Biochemist: The target is the heme NO binding protein of Enhygromyxa salina, with this sequence: MRHTRAVVPSIRAIQIEHSLRALELVAVGEHERALDRMRPESLARIREARRFEWLPVALDVELTEAVADEFGPAVAAARSRQSLGHSTRTTLLRPFIDGVIKLFGLDPSSMFRQVPLGWNAIYRNAGRMRYEVSAGSDRALIYEEVPVVILGSRVYLDAIAAALHSLFDLCKVDGEIEVAEIDPSRARVELRVTWG

The starting nanobody, numbered sequentially along its chain, is: QVQLQESGGGLVQAGGSLRLSCAKSGRDFRIKSMGWFRQAPGKEREFVAAIDSLYDDTNYADSVKGRFTILRDKGMNTAYLQMNSLEPEDTAVYYCAASSYLRLRLSRVDFWGQGTQVTVSS

Computed backbone of the complex, before any changes:
Amino acid sequence: MRHTRAVVPSIRAIQIEHSLRALELVAVGEHERALDRMRPESLARIREARRFEWLPVALDVELTEAVADEFGPAVAAARSRQSLGHSTRTTLLRPFIDGVIKLFGLDPSSMFRQVPLGWNAIYRNAGRMRYEVSAGSDRALIYEEVPVVILGSRVYLDAIAAALHSLFDLCKVDGEIEVAEIDPSRARVELRVTWG
Amino acid sequence: QVQLQESGGGLVQAGGSLRLSCAKSGRDFRIKSMGWFRQAPGKEREFVAAIDSLYDDTNYADSVKGRFTILRDKGMNTAYLQMNSLEPEDTAVYYCAASSYLRLRLSRVDFWGQGTQVTVSS
């Protein structure tokens, strides 16, 4: 039987691995309660994946929502921030981060301008990011072509914003990233970025 | 508090069709699955069909496969059960169920509807 195969929004398996590691750190002995909310086949798929394999992003949405459902949005945000922070210090993103620092410097502007490239290292077929600085110095990350599976999860969108906060941590700058606008008709999300 | 309200029950002749609807109302609870259970007089409440909000996975009891179809709207505010080729053995009170788990099981139901009677005559 033939299938029409849709383009699947995808994420690197190693990023989900970092998210599972982060869950153990933020949930301190209780992480299995969130995993019990997940489908057994989803956990199996994640555990069997090769480190750089592309997995459906729905698996990461499921995990993120399970954490939020079990432990609340603050723990979910802390997990996501810890997870991407770990990625910036290890194989997935460290070489990219080192390159940005060498060419452009260790500051939020340099990091956020390169987010579109960092996004593509983690996600595939999952929309695109661009960084804008408008008149008046307003700063935003514009997330376009947002897949339905992501657009339908406010928890996951907030988790993306929380993860990106780790770039402020890397730069040792106090800042804020938050979901400012969701436009479902255009499959578009605006993340407001502020510091200084 | 989430509230579930069924509609569409009634009396139908064997071989006929009915469509049940379940409307969800209430605040700030993330429903991951909705579905239907049924209870015939003198019997235990049993699973009929379920659909999840993330994967659109559908699951059916063996006794209804091929005859019943579960559907939902985009927001998981309404679930529908299309019931075709109805048999007298389908006679029961049908209960809408909602869960914060993707896989709907009797032990994981967070909210129940009041039930709607379906009666299939010979």
């Amino acid at each position: 039987m033939r299938h029409t195969r849709a383009v699947v929004p995808s994420i690197r398996a190693i990023q989900i691995e970092h998210s599972l590691r982060a869950l153990e750190l933020v949930a301190v002995g209780e992480h299995e309660r969130a995993l019990d909310r997940m489908r057994p086949e989803s956990l199996a798929r994640i555990r069997e994946a090769r480190r750089f394999e592309w997995l459906p992003v729905a698996l990461d949405v499921e995990l993120t929502e399970a954490v939020a459902d079990e432990f609340g949005p603050a723990v979910a945000a802390a997990r996501s921030r810890q997870s991407l922070g770990h990625s910036t210090r290890t194989t997935l993103l460290r070489p990219f981060i080192d390159g940005v620092i060498k060419l452009f410097g260790l500051d939020p502007s340099s990091m956020f301008r390169q987010v579109p490239l960092g996004w593509n290292a983690i996600y595939r077929n999952a929309g695109r990011m661009r960084y804008e600085v408008s008149a008046g110095s307003d700063r935003a990350l514009i997330y376009e072509e947002v897949p339905v599976v992501i657009l339908g999860s406010r928890v996951y969108l907030d988790a993306i914003a929380a993860a990106l906060h780790s770039l402020f941590d890397l730069c040792k700058v106090d800042g804020e990233i938050e979901v400012a606008e969701i436009d479902p008709s255009r499959a578009r999300v605006e993340l407001r970025v502020t510091w200084g | 508090q989430v509230q579930l309200q069924e509609s569409g029950g009634g009396l139908v002749q064997a071989g006929g069709s009915l469509r049940l609807s379940c409307a969800k109302s209430g605040r700030d609870f993330r429903i991951k699955s909705m579905g239907w259970f049924r209870q015939a007089p003198g019997k235990e409440r049993e699973f009929v069909a379920a659909i999840d909000s993330l994967y659109d996975d559908t699951n059916y009891a063996d006794s209804v496969k091929g005859r019943f179809t579960i559907l939902r709207d985009k927001g998981m505010n309404t679930a529908y059960l299309q019931m075709n080729s109805l048999e007298p053995e389908d006679t029961a009170v049908y209960y809408c169920a909602a869960s914060s788990y993707l896989r709907l099981r009797l032990s994981r139901v967070d909210f129940w509807g009041q039930g709607t009677q379906v009666t299939v005559s010979s």

Structural biologist: None of these binders has been made or tested, so all structures and binding effects are predictions.

Biochemist: What does R30E do to the starting template?

Structural biologist: Arg30, in the binder's CDR1, forms a salt bridge with the target's Asp69. Predicted affinity decreases sharply, and the mutant cannot be placed reliably on the target. Reversing the charge probably turns an attraction into a repulsion.

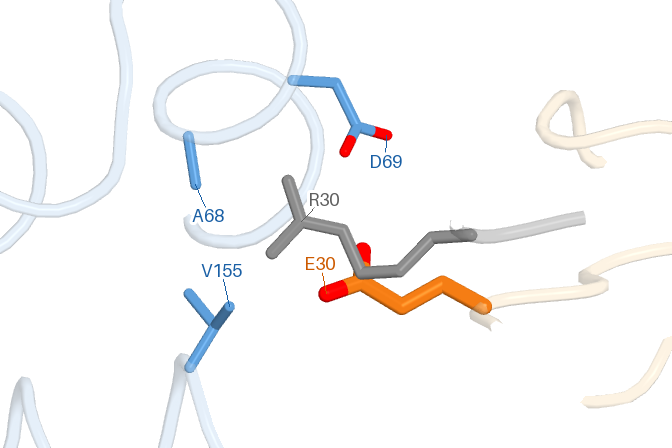
R30E near target Ala68, Asp69 and Val155, with the old side chain gray, the new one orange and target residues blue. In every panel, a dashed line is a polar contact in that particular model; the text counts only contacts that most of the models share.

Biochemist: How about K32N/Y101R/L102Q?

Structural biologist: Lys32 in CDR1 pairs with the target's Glu65 and Asp69. In CDR3, Tyr101 rests against target Arg37, and Leu102 against Arg39 and Glu62. The combination is computed to be highly unfavorable, with no dependable binding geometry. Lost salt bridges, lost hydrophobic packing or a new positive charge beside Arg37 could each be responsible.

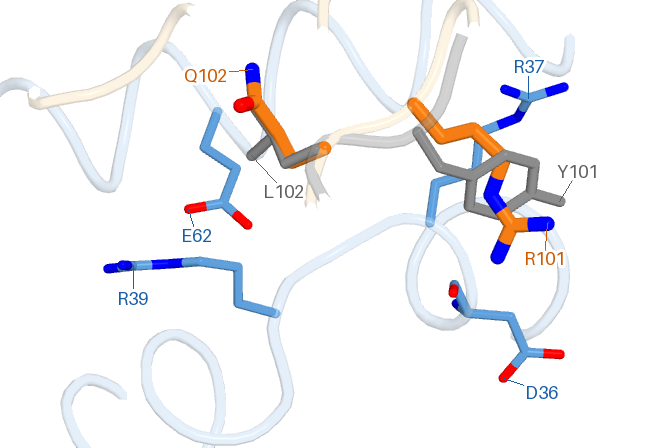
L102Q and Y101R, overlaid on the template's pose, with target Asp36, Arg37, Arg39 and Glu62.

Biochemist: And D57A/T58P/L102F?

Structural biologist: Asp57 in CDR2 bridges to target Arg39 but also lies near the like-charged Glu41. The binder's Thr58 has no lasting contact, and Leu102 lies against target Arg39 and Glu62. Predicted affinity increases, and this mutant becomes the template.

Phe102 meets target Glu62 and Glu65 and forms a backbone-to-backbone hydrogen bond with Arg37. Ala57 only grazes Arg39, and Pro58 stays out of contact. The binder's Tyr101 and Arg108 both gain target Asp36, while Arg30 loses its salt bridge. The ring may seat CDR3 better, though the three effects cannot be separated here.

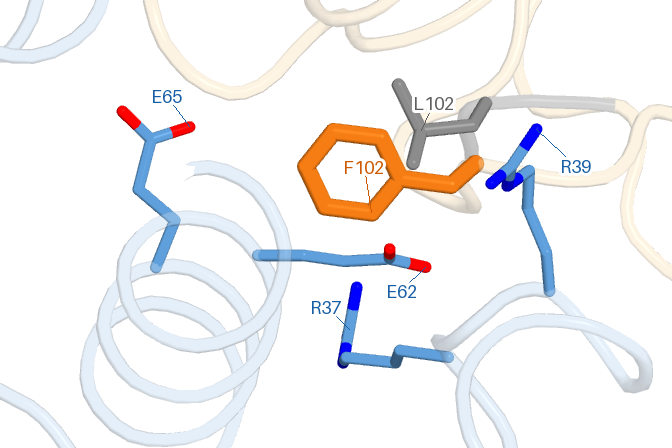
L102F with target Arg37, Arg39, Glu62 and Glu65.

Biochemist: What happens with Y101Q?

Structural biologist: Tyr101 now lies against both Asp36 and Arg37 of the target. The substitution is predicted to diminish binding greatly, leaving the placement uncertain. A flexible amide probably cannot replace the broad, flat surface that a ring offers an arginine.

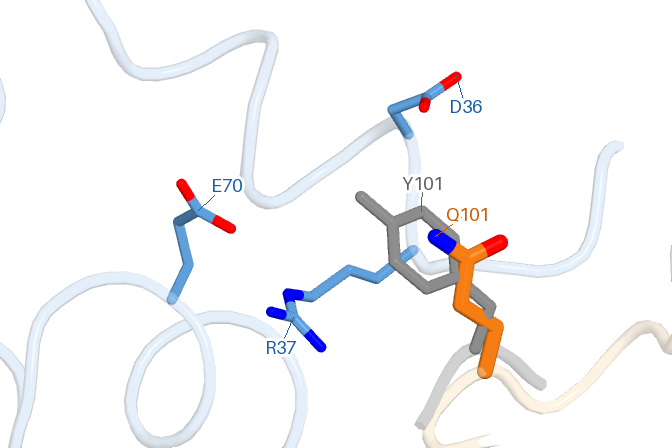
Y101Q with target Asp36, Arg37 and Glu70.

Biochemist: What about K32A/Y55R/F102V?

Structural biologist: Lys32 holds its two salt bridges, and Phe102 touches target Arg37, Glu62 and Glu65. Tyr55 in CDR2 nestles against target Arg39, Ala58 and Glu62, hydrogen bonding to Glu62 and the Ala58 backbone. Predicted affinity decreases steeply, and no reliable complex emerges. Removing two rings and the lysine probably strips away too much of the interface, but the blame cannot be divided.

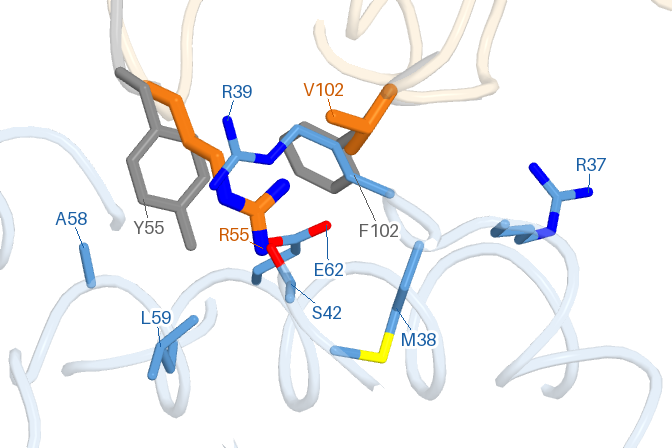
Y55R and F102V, overlaid on the template's pose, with target residues including Arg37, Arg39, Ala58 and Glu62.

Biochemist: How does L54V fare?

Structural biologist: Leu54 in CDR2 leans on the target's Val61 and Glu62. Valine is computed to be strongly unfavorable, and the binder's position becomes unclear. Although still hydrophobic, valine is shorter and branches closer to the backbone, so it may not reach that helix.

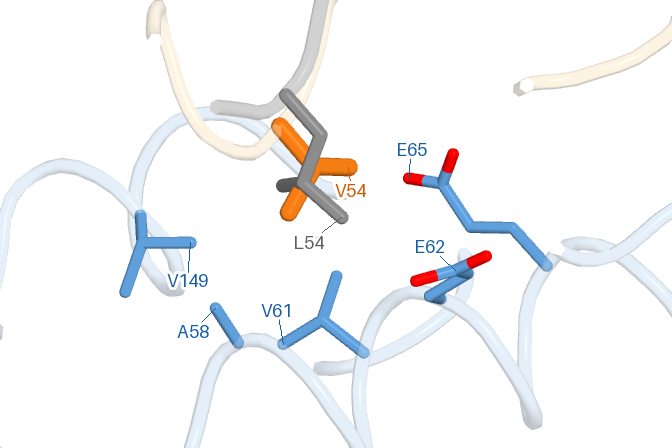
L54V with target Ala58, Val61, Glu62, Glu65 and Val149.

Biochemist: What does Y101D give?

Structural biologist: It replaces the ring lying against target Asp36 and Arg37, and predicted affinity decreases by a wide margin. Asp101 does form a salt bridge with Arg37. However, the binder's Arg103 and Arg108 lose theirs to target Glu41 and Asp36, and Arg108 ends up near the like-charged Arg37. As with glutamine, the ring's packing seems to be missed, and one new ion pair does not compensate.

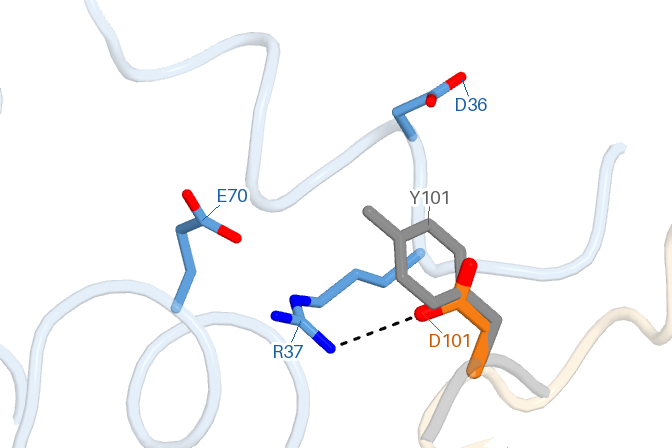
Y101D with target Asp36, Arg37 and Glu70.

Biochemist: And D56N?

Structural biologist: Asp56 in CDR2 has no persistent contact with the target. The substitution is predicted to boost binding and is carried into the template. Asn56 makes no steady contact either, so contacts do not explain the gain. Shedding a negative charge may help against a largely acidic site.

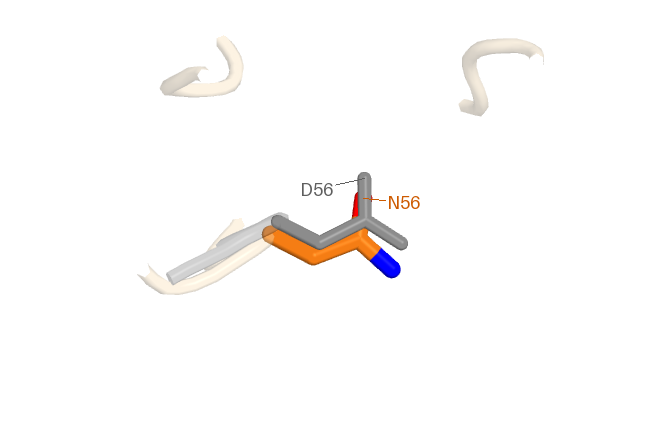
D56N, with no target residue close enough to draw.

Biochemist: What is predicted for K32H/F102R/R103N?

Structural biologist: Lys32 pairs with target Glu65 and Asp69, and Phe102 contacts Met38, Glu62 and the Arg37 backbone. The binder's Arg103 touches target Pro40 and bridges to Glu41. Together the substitutions are computed to be very unfavorable.

His32 makes only a hydrogen bond to Asp69. Arg102 keeps the backbone bond and Glu62 and bridges to Glu65, but loses Met38. Asn103 retains Pro40 and bonds to the Arg37 backbone, without reaching Glu41. Trading three salt bridges and a ring for these contacts appears to be a poor exchange.

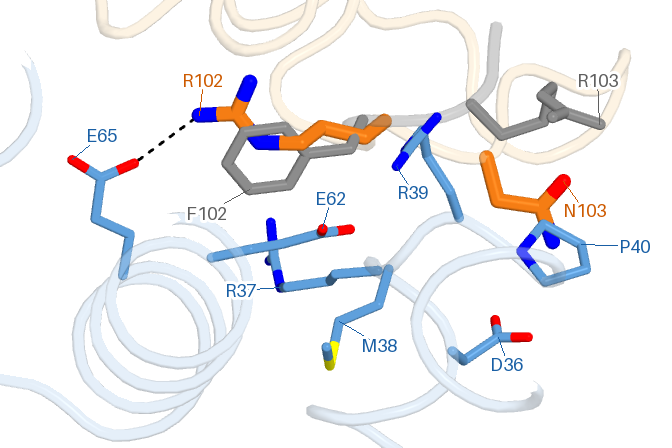
F102R and R103N with target residues including Arg37, Met38, Pro40, Glu62 and Glu65.

Biochemist: How about Y55N/S100Q/Y101R?

Structural biologist: Tyr55 has its earlier contacts plus a hydrogen bond to the target's Leu59 backbone. Ser100 in CDR3 hydrogen bonds to target Arg37, and Tyr101 covers Asp36 and Arg37. Predicted affinity decreases drastically, with no trustworthy arrangement of the two chains. Losing both tyrosines is a plausible cause, although the longer glutamine may also crowd Arg37.

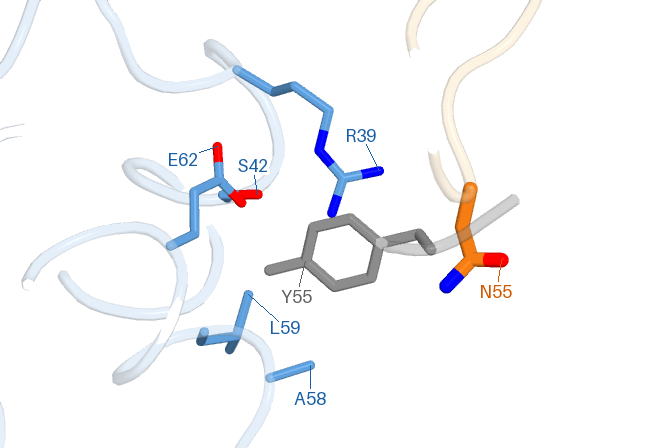
Y55N with target Arg39, Ser42, Ala58, Leu59 and Glu62.

Biochemist: And K32R/L54Y/F102D?

Structural biologist: Lys32 engages target Glu65 and Asp69, Leu54 touches Ala58, Val61 and Glu62, and Phe102 contacts Arg37, Met38 and Glu62. This mutant is predicted to diminish binding severely, and its docking is unresolved. Arginine preserves the charge at 32, but tyrosine may be too bulky at 54, and Asp102 would face the target's acidic Glu62. None of these effects is isolated.

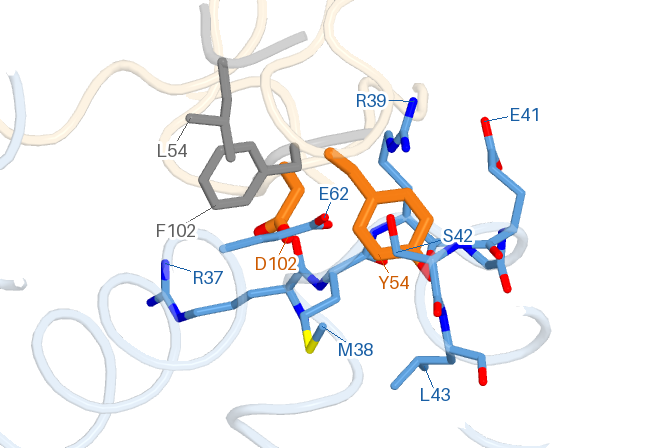
F102D and L54Y, overlaid on the template's pose, with target residues including Arg37, Met38, Arg39 and Glu62.

Biochemist: What does F102L do by itself?

Structural biologist: It restores the starting residue where the ring meets target Met38 and Glu62 and the backbone bonds to Arg37. Predicted affinity decreases substantially. Leu102 keeps only Glu62. The binder's Arg108 gains a hydrogen bond to the Asp36 backbone, but Leu54, Tyr55 and Ser100 each lose a contact. The ring therefore seems to steady both CDR2 and CDR3, and probably contributes to the gain from D57A/T58P/L102F.

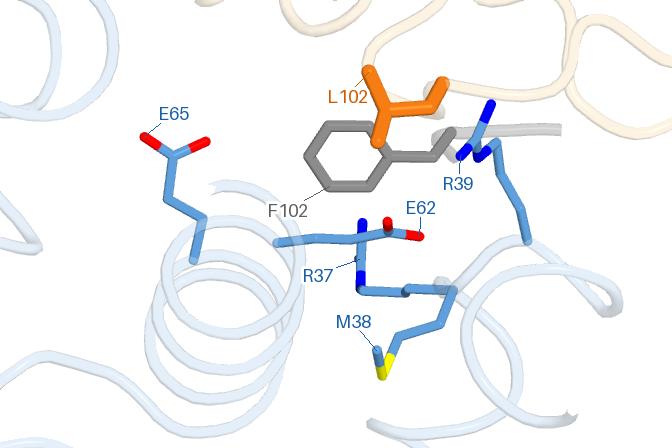
F102L with target Arg37, Met38, Arg39, Glu62 and Glu65.

Biochemist: And Y55N alone?

Structural biologist: Tyr55 sits against target Arg39, Ala58 and Glu62, with hydrogen bonds to Glu62 and the Ala58 and Leu59 backbone. The substitution is computed to be unfavorable. Asn55 has no lasting contact, and the binder's Lys32, Leu54 and Ser100 each lose one. Binder Asp52 and Ala57 pick up target Arg39, though Asp52 also nears the acidic Glu62. Asparagine can hydrogen bond, but is presumably too short to do so here.

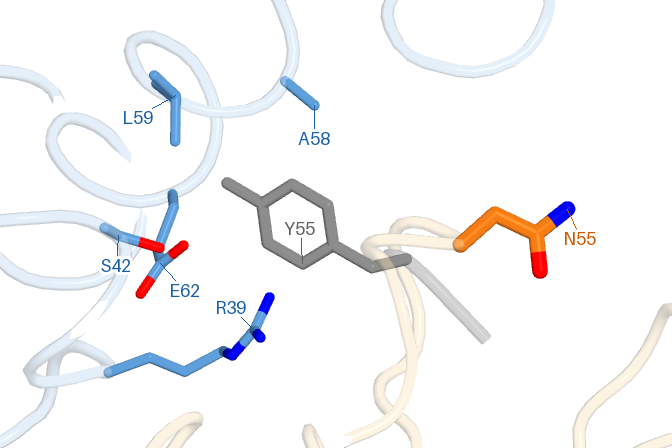
Y55N with target Arg39, Ser42, Ala58, Leu59 and Glu62.

Biochemist: What about V109D?

Structural biologist: Val109 in CDR3 makes no steady target contact. Aspartate there is predicted to diminish binding. It stays out of contact too, but the binder's Phe102 trades target Met38 for Glu65, Leu54 loses Ala58, and Tyr55 loses its Leu59 bond. The effect looks indirect, perhaps through loop shape or the added negative charge.

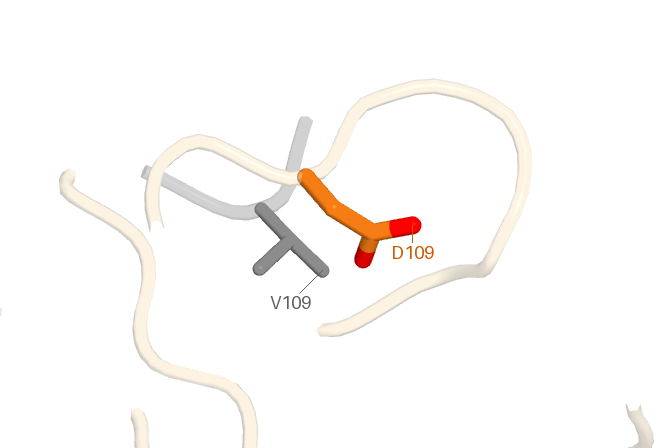
V109D, with no target residue near enough to show.

Biochemist: How does S33T come out?

Structural biologist: Ser33, beside Lys32 in CDR1, has no stable contact with the target. Predicted affinity increases, so Thr33 joins the template. It remains out of contact, while the binder's Phe102 gains target Glu65 and Tyr55 loses its Leu59 bond. The extra methyl group might adjust how the loops sit, but the contacts give no clear explanation.

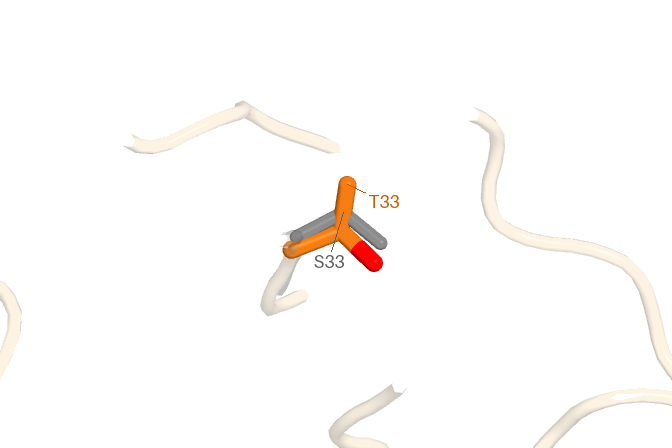
S33T, with no target residue within drawing range.

Biochemist: What happens with L54E?

Structural biologist: Leu54 rests on the target's Ala58 and Glu62. Glutamate is computed to be markedly unfavorable. The binder shifts, leaving Glu54 just brushing target Arg39. Binder Lys32 loses Glu65, while Tyr101 picks up target Glu70 and Phe102 bonds to the Asp36 backbone. Repulsion from Glu62 may drive the shift. Taken with the valine result, this suggests that the site needs both leucine's reach and its nonpolar character.

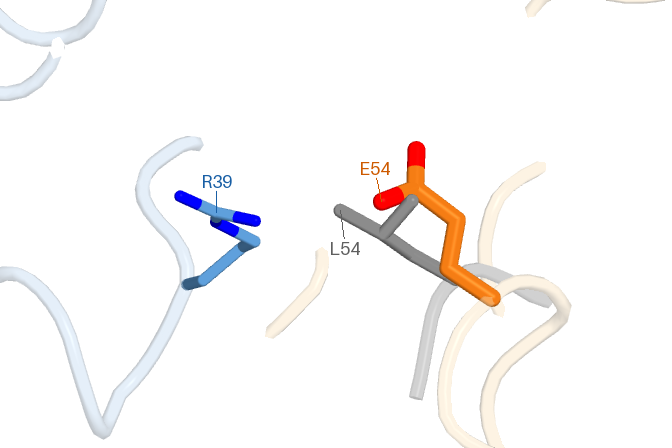
L54E near target Arg39, with the template laid onto the mutant's pose.

Biochemist: And F102L with Thr33 present?

Structural biologist: Phe102 now spans target Arg37, Met38, Glu62 and Glu65, and still has its backbone bond to Arg37. Again, predicted affinity decreases heavily. Leu102 touches only Arg39 and Glu62. The binder's Arg103 loses target Pro40, and Arg105 loses its hydrogen bond to the Asp36 backbone. Leucine seems too small to hold CDR3 against this stretch of the target.

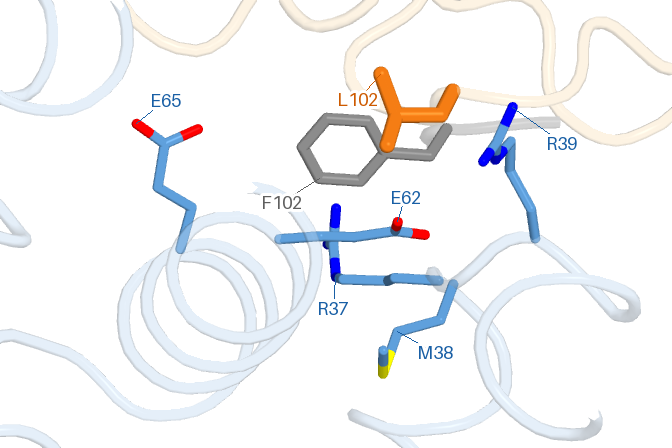
F102L in the Thr33 template, with target Arg37, Met38, Arg39, Glu62 and Glu65.

Biochemist: What does R30E do in this template?

Structural biologist: Here Arg30 lies against target Asp69 without a salt bridge, and sits near the like-charged Arg37. The substitution is predicted to diminish binding sharply, and no credible complex is obtained. Any relief near Arg37 is probably outweighed by placing a carboxylate beside Asp69.

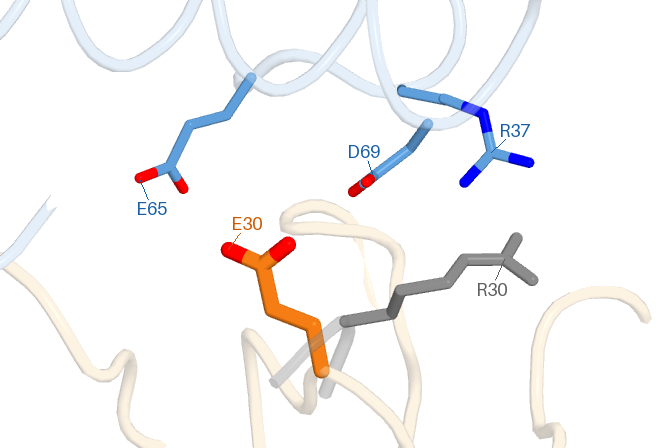
R30E, overlaid on the template's pose, with target Arg37, Glu65 and Asp69.

Biochemist: Which design is best overall?

Structural biologist: The one carrying S33T/D56N/D57A/T58P/L102F. Its predicted affinity is far higher than that of the start, and its interface is modelled with confidence. Its sequence is: QVQLQESGGGLVQAGGSLRLSCAKSGRDFRIKTMGWFRQAPGKEREFVAAIDSLYNAPNYADSVKGRFTILRDKGMNTAYLQMNSLEPEDTAVYYCAASSYFRLRLSRVDFWGQGTQVTVSS

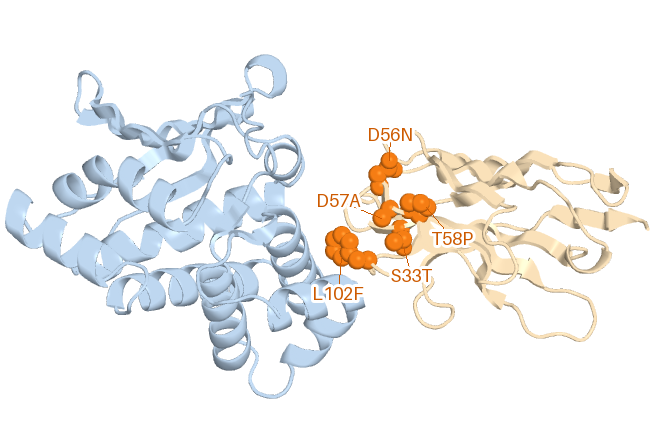
The whole final complex, with the target pale blue, the binder pale orange and side chains that differ from the start as orange spheres.

Biochemist: So what does this target want from a binder?

Structural biologist: The predictions favor three aromatic side chains. Tyr55 packs and hydrogen bonds around target Ala58 and Glu62, Tyr101 covers Asp36 and Arg37, and Phe102 spans Arg37, Met38, Glu62 and Glu65. Beside them, binder position 54 is best as leucine.

Positive residues meet the surrounding acids: binder Arg30 lies at target Asp69, Lys32 at Glu65 and Asp69, Arg103 at Glu41, and Arg105 and Arg108 at Asp36. Binder Ser100 adds a hydrogen bond to Arg37. Of these, only Arg30 is substituted alone, so the case for the others rests mainly on their modelled contacts. Away from direct contact, Thr33 and Asn56 are favored.

The predictions argue against replacing the rings with smaller side chains, shortening Leu54, or introducing an acid at binder position 30, 54, 101 or 109, even where it would make a new salt bridge.